# A nanobody against the helix and strands of an Mrr domain

The surface covered by this nanobody consists of one exposed helix, the strands on either side of it and their adjoining loops. It belongs to a restriction endonuclease type IV Mrr domain-containing protein from Enterococcus.

Target sequence: MNELLTENEVVEIMMSYLNSQGYTIERYATTTQTGIDIEAFKNGNKICIEAKGATSSMKDSARYGKPFNDNQVKNHIGKAVVAALKVLNQECKDTISAIALPNNATHKKQINEIQTPLKQLGIKVFLVSKDNVLDYF

Starting nanobody sequence: EVQLVESGGGLVQAGGSLRLSCAASGFTFSDNAFGWYRQAPGKQRVVVASISPLGYAAYPDSVKGRFTISRDNAKNTVYLQMNSLKPEDTAVYYCAKHEFEDGKVKEHWGQGTQVTVSS

Co-folded model of the target and the binder:
């Protein structure tokens, strides 16, 4: 079941997922901050995750509760990819750079279109629903 | 005052089941993530389950399929259902809350409850 997760909800789910895998969350971003949304650490390994939601996190937004359209999703994924590339450029060699997206048809379709280069660069992708975090590639 | 009180531990035969409870007080329960951790003698404390404020539950591979974490926001209680128990599951089990404040995570721990699985 794919539900409309906000970015904040994707971040919360991802933090609980990472905790279950033995990571300690070092910091996370609020909606007003720039930069990577989650930084976590496990046994000398750092992971940085940029998250996107399927609907607005802002209660006062006209888009609250409405799914993002195809163009909005493309723009969000584009921004996430740039953020993930900056992590690879700025962090030490063994830092994992990742993107977390809602597990729905629109996000999955668009991330699939760029799967091969993301895999070659070592950028991980998670697909997130209320019930599951899929380590997608 | 933040309080987490675990209960439900005890001695059980291999293959058996136990249900642990964590009664929480002193904070807004529904806003918090929780985890269950265990520590065997001489070992590090390790996670065995986590649950987000929205109820997303996750597990390490070592217990996936056997352990189930759940929450009851009305009773301010977190549960761990442990099935198909093995002697390797013998440990002190701790409940923890994960407080998210100012972009940082702070943990609060209970006192623990002993689980002993005999062969």
């Amino acid at each position: 079941m794919n539900e409309l997760l906000t970015e904040n909800e994707v971040v919360e789910i991802m933090m609980s997922y990472l905790n279950s895998q033995g990571y300690t969350i070092e910091r996370y971003a609020t909606t007003t901050q720039t930069g990577i949304d989650i930084e976590a650490f496990k046994n000398g390994n750092k992971i940085c995750i940029e998250a996107k939601g399927a609907t607005s996190s802002m209660k006062d937004s006209a888009r609250y509760g409405k799914p993002f359209n195809d163009n909005q999703v493309k723009n969000h994924i584009g921004k996430a990819v740039v953020a993930a590339l900056k992590v690879l450029n700025q962090e030490c060699k063994d830092t994992i750079s990742a993107i977390a997206l809602p597990n729905n048809a629109t996000h999955k379709k668009q991330i699939n279109e760029i799967q091969t280069p993301l895999k070659q660069l070592g950028i991980k992708v998670f697909l997130v629903s209320k019930d599951n975090v899929l380590d997608y590639f | 005052e933040v309080q987490l009180v675990e209960s439900g531990g005890g001695l059980v035969q291999a293959g058996g089941s136990l249900r642990l409870s964590c009664a929480a007080s002193g904070f807004t329960f529904s806003d918090n993530a929780f985890g269950w951790y265990r520590q065997a003698p001489g070992k590090q404390r390790v996670v065995v389950a986590s649950i987000s404020p929205l109820g997303y539950a996750a597990y390490p591979d070592s217990v996936k399929g056997r352990f189930t974490i759940s929450r009851d926001n009305a009773k301010n209680t977190v549960y761990l259902q442990m099935n198909s128990l093995k002697p390797e599951d013998t440990a002190v089990y701790y409940c923890a809350k994960h407080e998210f404040e100012d972009g940082k995570v702070k943990e609060h721990w209970g006192q623990g409850t002993q689980v002993t699985v005999s062969s």

Residues are numbered sequentially along each chain, not by an antibody scheme. All structures and effects here come from comparing computed models, and none is measured.

At the start, the binder's CDR2 lies along the helix, with Y56 reaching across target I13, S16, Y17, D131, N132 and V133. CDR3 meets target M15 and N19 on the helix and I25 and Y28 on a neighbouring strand. Each step edits the parent, meaning the best design so far.

## CDR3 and the middle of the helix

For E101R/G103M, the predicted outcome is essentially no change in affinity, so the parent stays. In CDR3, G103 shares a backbone hydrogen bond with target Y28, whereas methionine rests against target R27. Binder position 101 loses its faint touch on Y28. CDR2 also adjusts: S50 gains hydrogen bonds to target S16, S52 trades its bond to S16 for one to target E12, and some packing by L54 and Y56 disappears. These gains and losses may cancel.

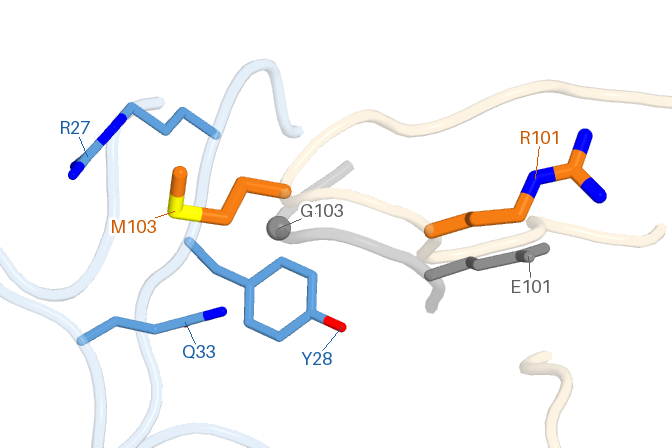
G103M and E101R near target R27, Y28 and Q33, with old side chains in gray, new ones in orange and target residues in blue. Throughout, dashed lines are the polar contacts of just the one model drawn; the description keeps to bonds found in a majority of the models.

Predicted binding by the A58Q/F100Y variant trails far behind that of the parent. A58 in CDR2 just reaches target S16, Y17 and S20, while F100 in CDR3 lies against target M15 and Y28. The variant cannot be placed reliably on the target. Glutamine may crowd the helix, or the added hydroxyl may suit the nonpolar patch poorly.

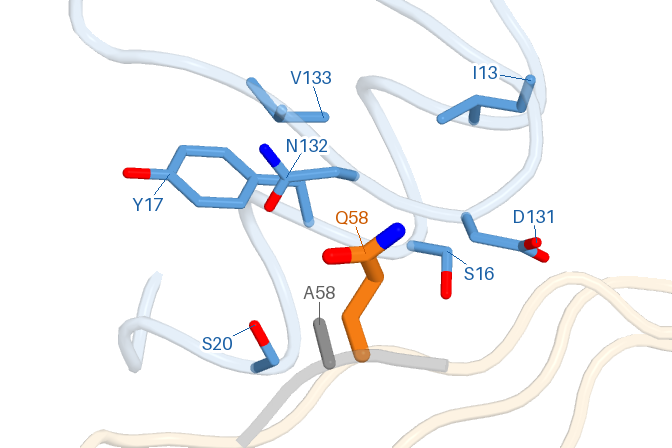
A58Q among target I13, S16, Y17, S20 and D131 to V133.

A58E/F100Y likely disfavors complex formation, and strongly. The model again finds no dependable arrangement. Glutamate would bring both bulk and a charge that is costly to bury beside the helix, but because F100Y recurs, the loss cannot be assigned to either binder position.

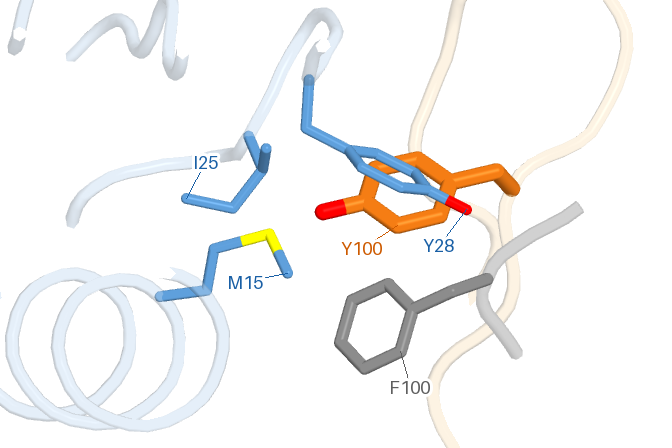
F100Y laid onto the parent's pose, beside target M15, I25 and Y28.

Computed against the parent, A58V/D102M is sharply negative for binding. D102 in CDR3 only grazes target Y28, and the variant has no trustworthy pose. Since binder F100 is intact this time, suspicion falls on position 58, where even a branched valine may not fit, although D102M could contribute.

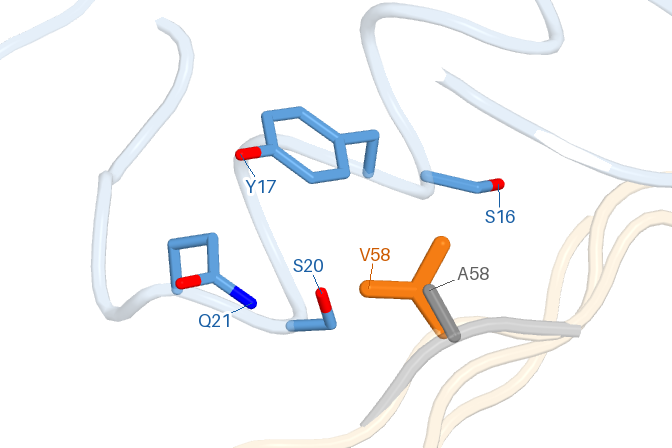
A58V superimposed on the parent's pose, with target S16, Y17, S20 and Q21.

## CDR2 along the helix

Against the target, the S50G/S52T form is predicted to perform on a par with the parent, which is retained. Glycine gives up the hydrogen bond from binder S50 to the backbone of target S16, along with packing against target S20. At binder position 52, a backbone bond to S16 gives way to contact with target I13. Binder V47 and Y59 also lose their holds on target S20 and Q21. Threonine's methyl group may compensate in part, but the contacts do not fully explain the tolerance.

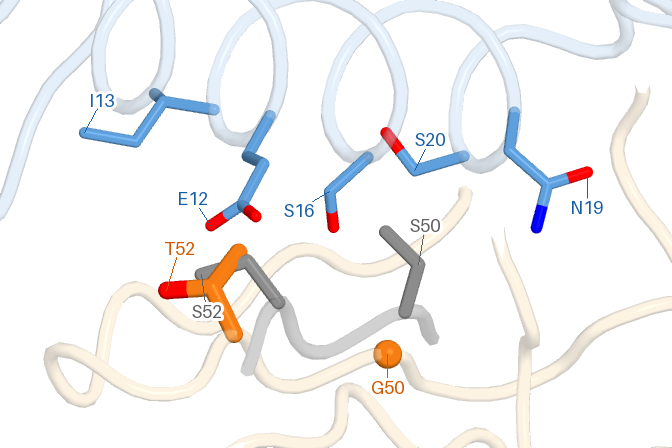
S52T and S50G facing target E12, I13, S16, N19 and S20.

Introduced into the binder, Y56R/V105N gives a predicted affinity that is severely compromised. The Y56 ring spans the target's helix and its D131 to V133 segment, while V105 in CDR3 covers target I25. With a flexible cation and a polar amide in their places, no reliable complex emerges. Lost hydrophobic packing at either site is a plausible cause.

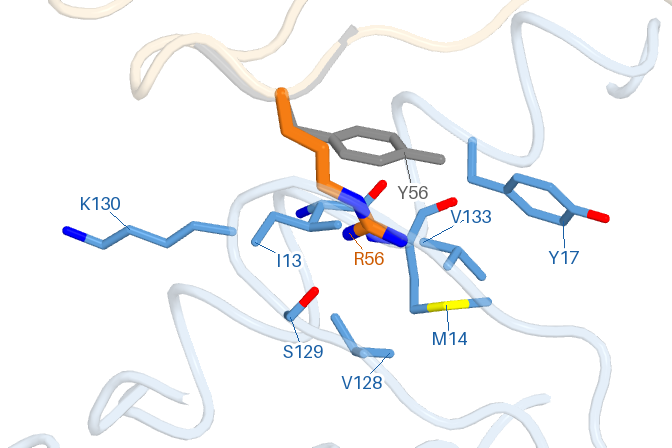
Y56R laid onto the parent's pose, near target I13, M14, Y17, K130 and V133.

For L54S/E101R, the predicted outcome is a gain of affinity, and this variant becomes the parent. L54 in CDR2 leans on target E9, whereas serine only brushes target I13. Binder R101 finds no lasting partner, but nearby V105 now reaches target Y28. Removing a greasy side chain from beside an acidic residue may help, as may the added CDR3 packing; the two edits are not separated.

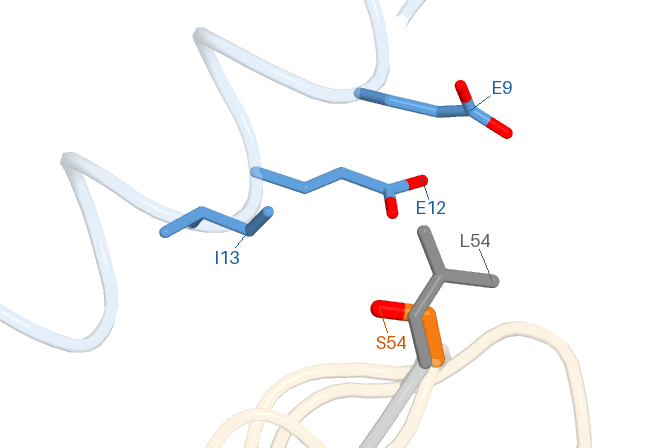
L54S beside target E9, E12 and I13.

Modelled binding by the S52H/V105F variant falls short of the new parent's. Histidine exchanges the backbone bond from binder S52 to target S16 for a hydrogen bond to target E12 and packing against E12 and I13. Binder F105 keeps target I25 and leaves Y28 for M15 and N19. Binder Y37 and S50 gain bonds to N19 and binder S54 meets target K130, but S50 releases the S16 backbone. The larger side chains may shift the binder on the helix at a cost that the added contacts do not repay.

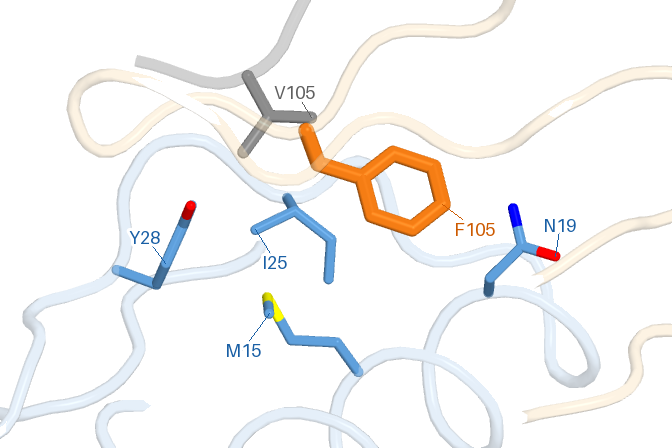
V105F with target M15, N19, I25 and Y28.

S54Y/Y59L likely disfavors complex formation by a wide margin. Both edits lie in CDR2. The new tyrosine presses against target E9 and E12, an acidic patch with little to offer an aromatic ring. L59 loses the backbone hydrogen bond to target Q21, and binder S50 loses its bond to the backbone of target S16. Either bulk at position 54 or looser anchoring along the helix could be responsible.

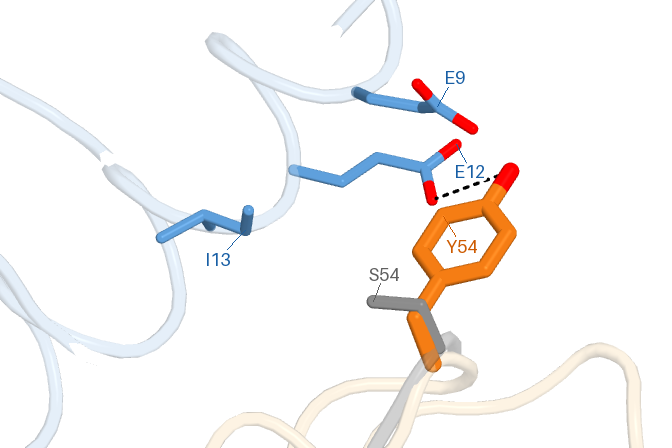
S54Y beside target E9, E12 and I13.

Compared with the parent, S50T/A58V computes as strongly negative for binding. Both edits put branched side chains where small CDR2 residues face target S16 and S20, and the model cannot settle on a pose. A58V has now fared badly with different partners, which supports the inference that space there is tight.

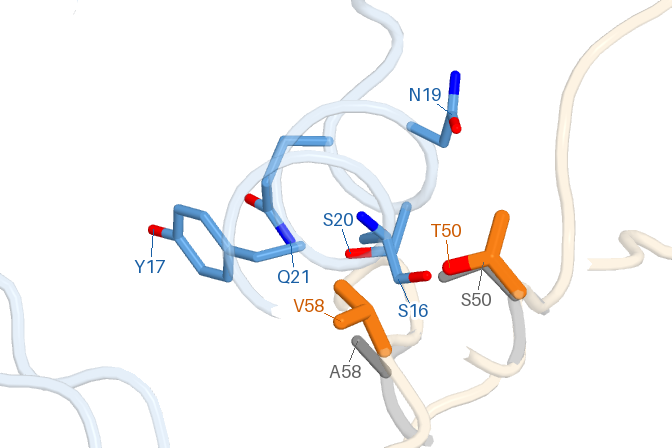
S50T and A58V overlaid on the parent's pose, with target S16, Y17, N19, S20 and Q21.

## The rim and the aromatic contacts

The S54G/R101V form is expected to perform better against the target than the parent, and takes its place. Glycine gives up the light touch of binder S54 on target I13, and neither arginine nor valine at binder position 101 makes a persistent contact. The contacts do not explain the gain, though a change in the preferred shape of either loop is possible.

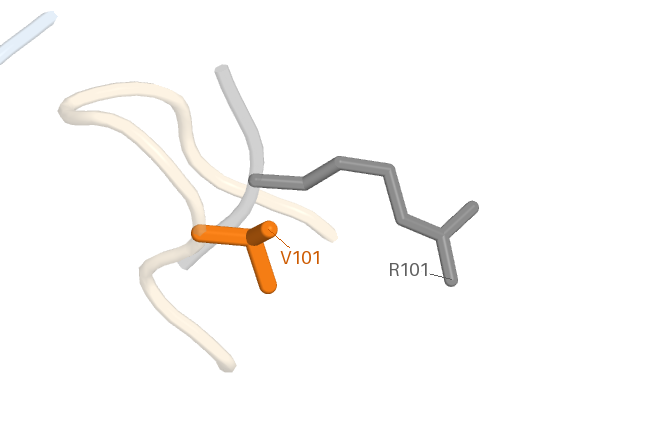
R101V, with no target residue close enough to be drawn.

Placed in this parent, F100L/G103K gives a much reduced predicted affinity. Binder F100 packs against target M15 and Y28, and by now also bonds to Y28 through its backbone. Leucine keeps only the Y28 packing. Binder K103 preserves the backbone pairing with Y28 and reaches target Q33, while distant binder Y59 loses its bond to target Q21. The ring may be needed to bridge helix and strand, although lysine's share of the loss is unknown.

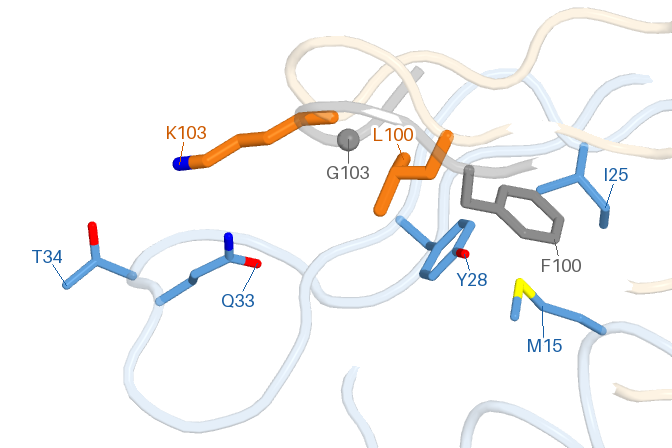
G103K and F100L among target M15, I25, Y28, Q33 and T34.

For Y56F/F100H, the prediction is a large loss of affinity. Binder position 56 loses its hydroxyl at a site lined partly by polar target residues, and position 100 presents a smaller, more polar ring to target M15 and Y28. No credible pose remains to show which matters more. Keeping both positions aromatic is apparently not enough.

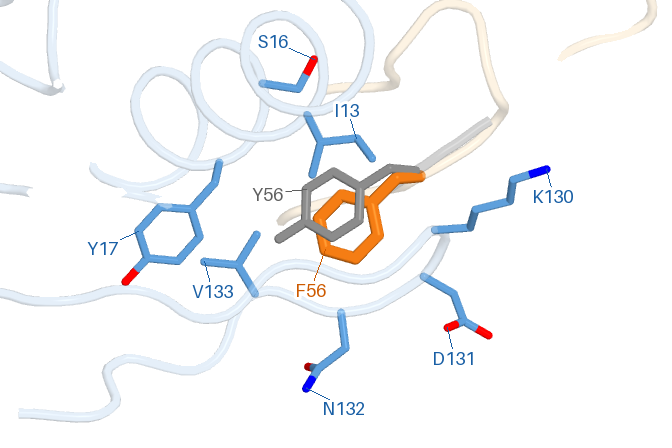
Y56F laid onto the parent's pose, amid target I13, S16, Y17 and K130 to V133.

Predicted binding by the F34Y/K106Y variant surpasses that of the parent, and both edits are carried forward. Neither position 34 in CDR1 nor 106 in CDR3 steadily touches the target, before or after. Nearby, the backbones of binder V101 and G103 gain hydrogen bonds to target Y28 as that of F100 loses one. The benefit may be indirect, through the way CDR3 sits against the strand.

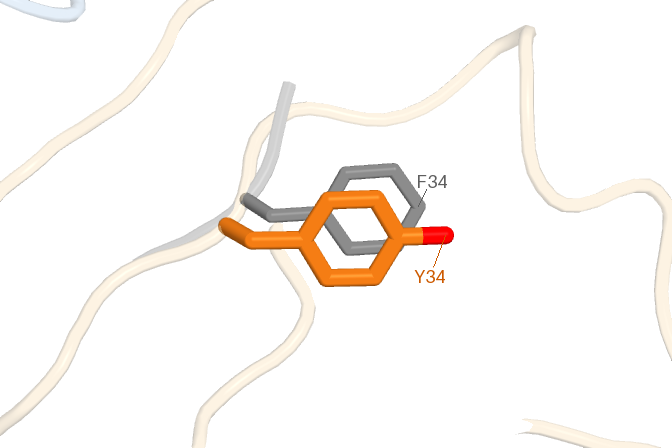
F34Y, with no target residue within drawing distance.

## Hydrogen bonds to helix and strand

S50N/P53E likely disfavors complex formation to a large degree. In this parent, S50 of CDR2 bonds to target N19 and the backbone of target S20. Asparagine bonds to target S16 instead, and framework V47 loses contact with N19. Binder P53 rests on target E12, so glutamate there brings like charges together. Repulsion is a reasonable explanation, alongside the altered bonds and the loss of proline's rigidity.

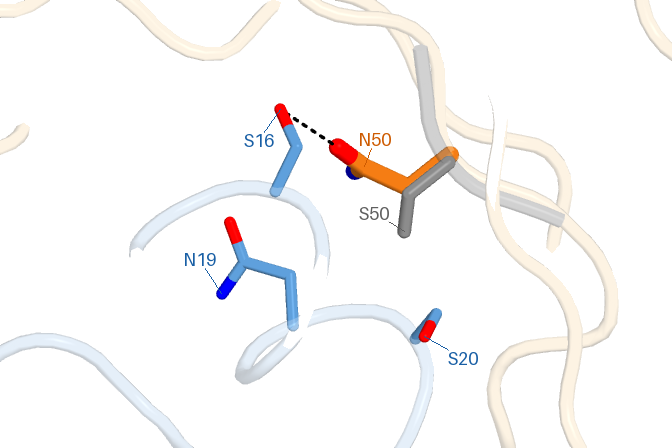
S50N facing target S16, N19 and S20.

Computed against the parent, G103Y/K104Y is negative for binding. In CDR3, Y103 keeps the backbone pairing with target Y28 and meets target Q33, but lacks glycine's additional bond to Y28. Y104 lies on target R27, where lysine only skims E26 and Y28. Binder S50 also loses its bond to the backbone of target S20. The new ring contacts seem not to repay the lost hydrogen bonds.

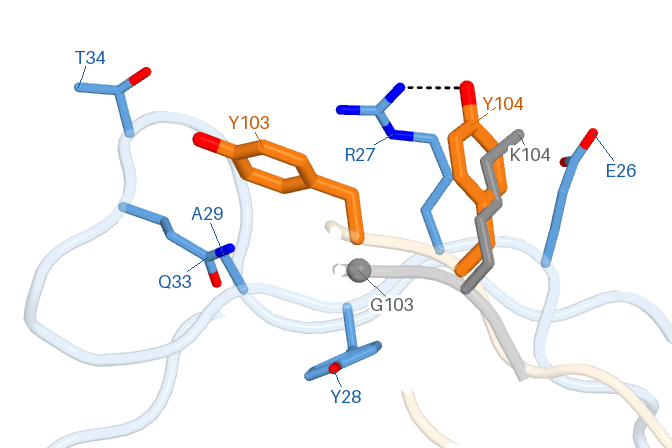
G103Y and K104Y beside target E26 to A29, Q33 and T34.

Against the target, the A58S/Y59F form is predicted to perform worse than the parent. In CDR2, serine adds a hydrogen bond to target S20, and phenylalanine keeps the backbone bond to target Q21, so the contacts leave the decline unexplained. Burying a hydroxyl at position 58 or removing one at 59 may carry a cost.

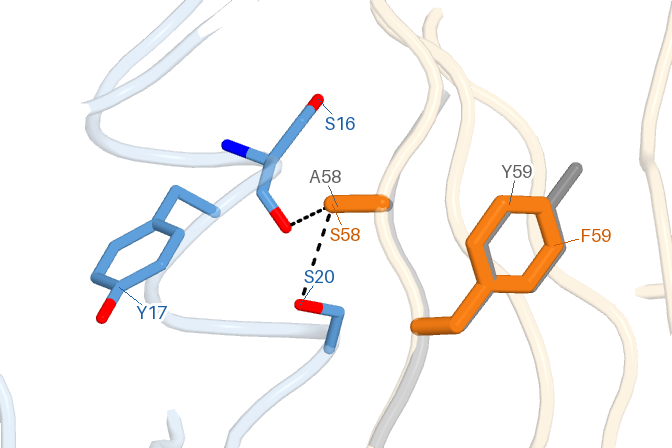
A58S and Y59F near target S16, Y17 and S20.

## The interface as a whole

The best design overall carries F34Y/L54G/E101V/K106Y relative to the start. Its predicted binding is far better, and its interface is modelled with confidence.

Final nanobody sequence: EVQLVESGGGLVQAGGSLRLSCAASGFTFSDNAYGWYRQAPGKQRVVVASISPGGYAAYPDSVKGRFTISRDNAKNTVYLQMNSLKPEDTAVYYCAKHEFVDGKVYEHWGQGTQVTVSS

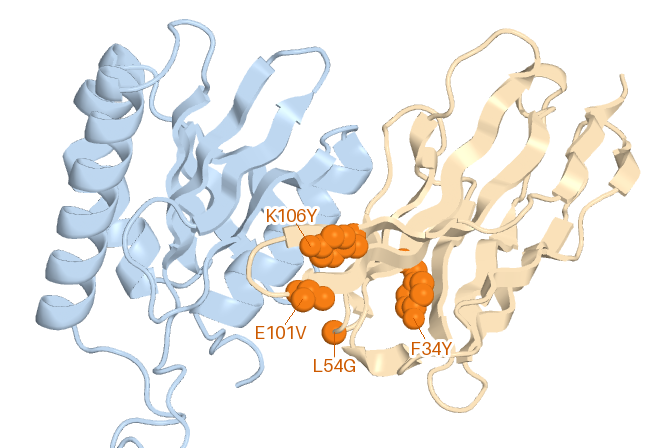
The whole final complex, with the target in pale blue, the binder in pale orange and side chains that differ from the start as orange spheres.

The predictions favor a binder that keeps its central packing: tyrosine at 56 across target I13, Y17 and D131 to V133, phenylalanine at 100 on target M15 and Y28, and valine at 105 on target I25 and Y28. Along the helix they favor small binder residues, with serine at 50 and 52 and alanine at 58. Framework Y37 and V47 support these at target N19 and S20, while the backbone of binder Y59 bonds to target Q21 and those of V101 and G103 bond to target Y28.

At the margins, the favored binder has glycine at 54, valine at 101 and tyrosine at 34 and 106, none with a steady side-chain contact. Because the edits come in pairs, preferences at single positions remain inferences. Within that limit, the predictions argue against enlarging binder position 58, replacing the rings at 56, 59 or 100, putting bulk at 54, or setting an acidic side chain beside target E12.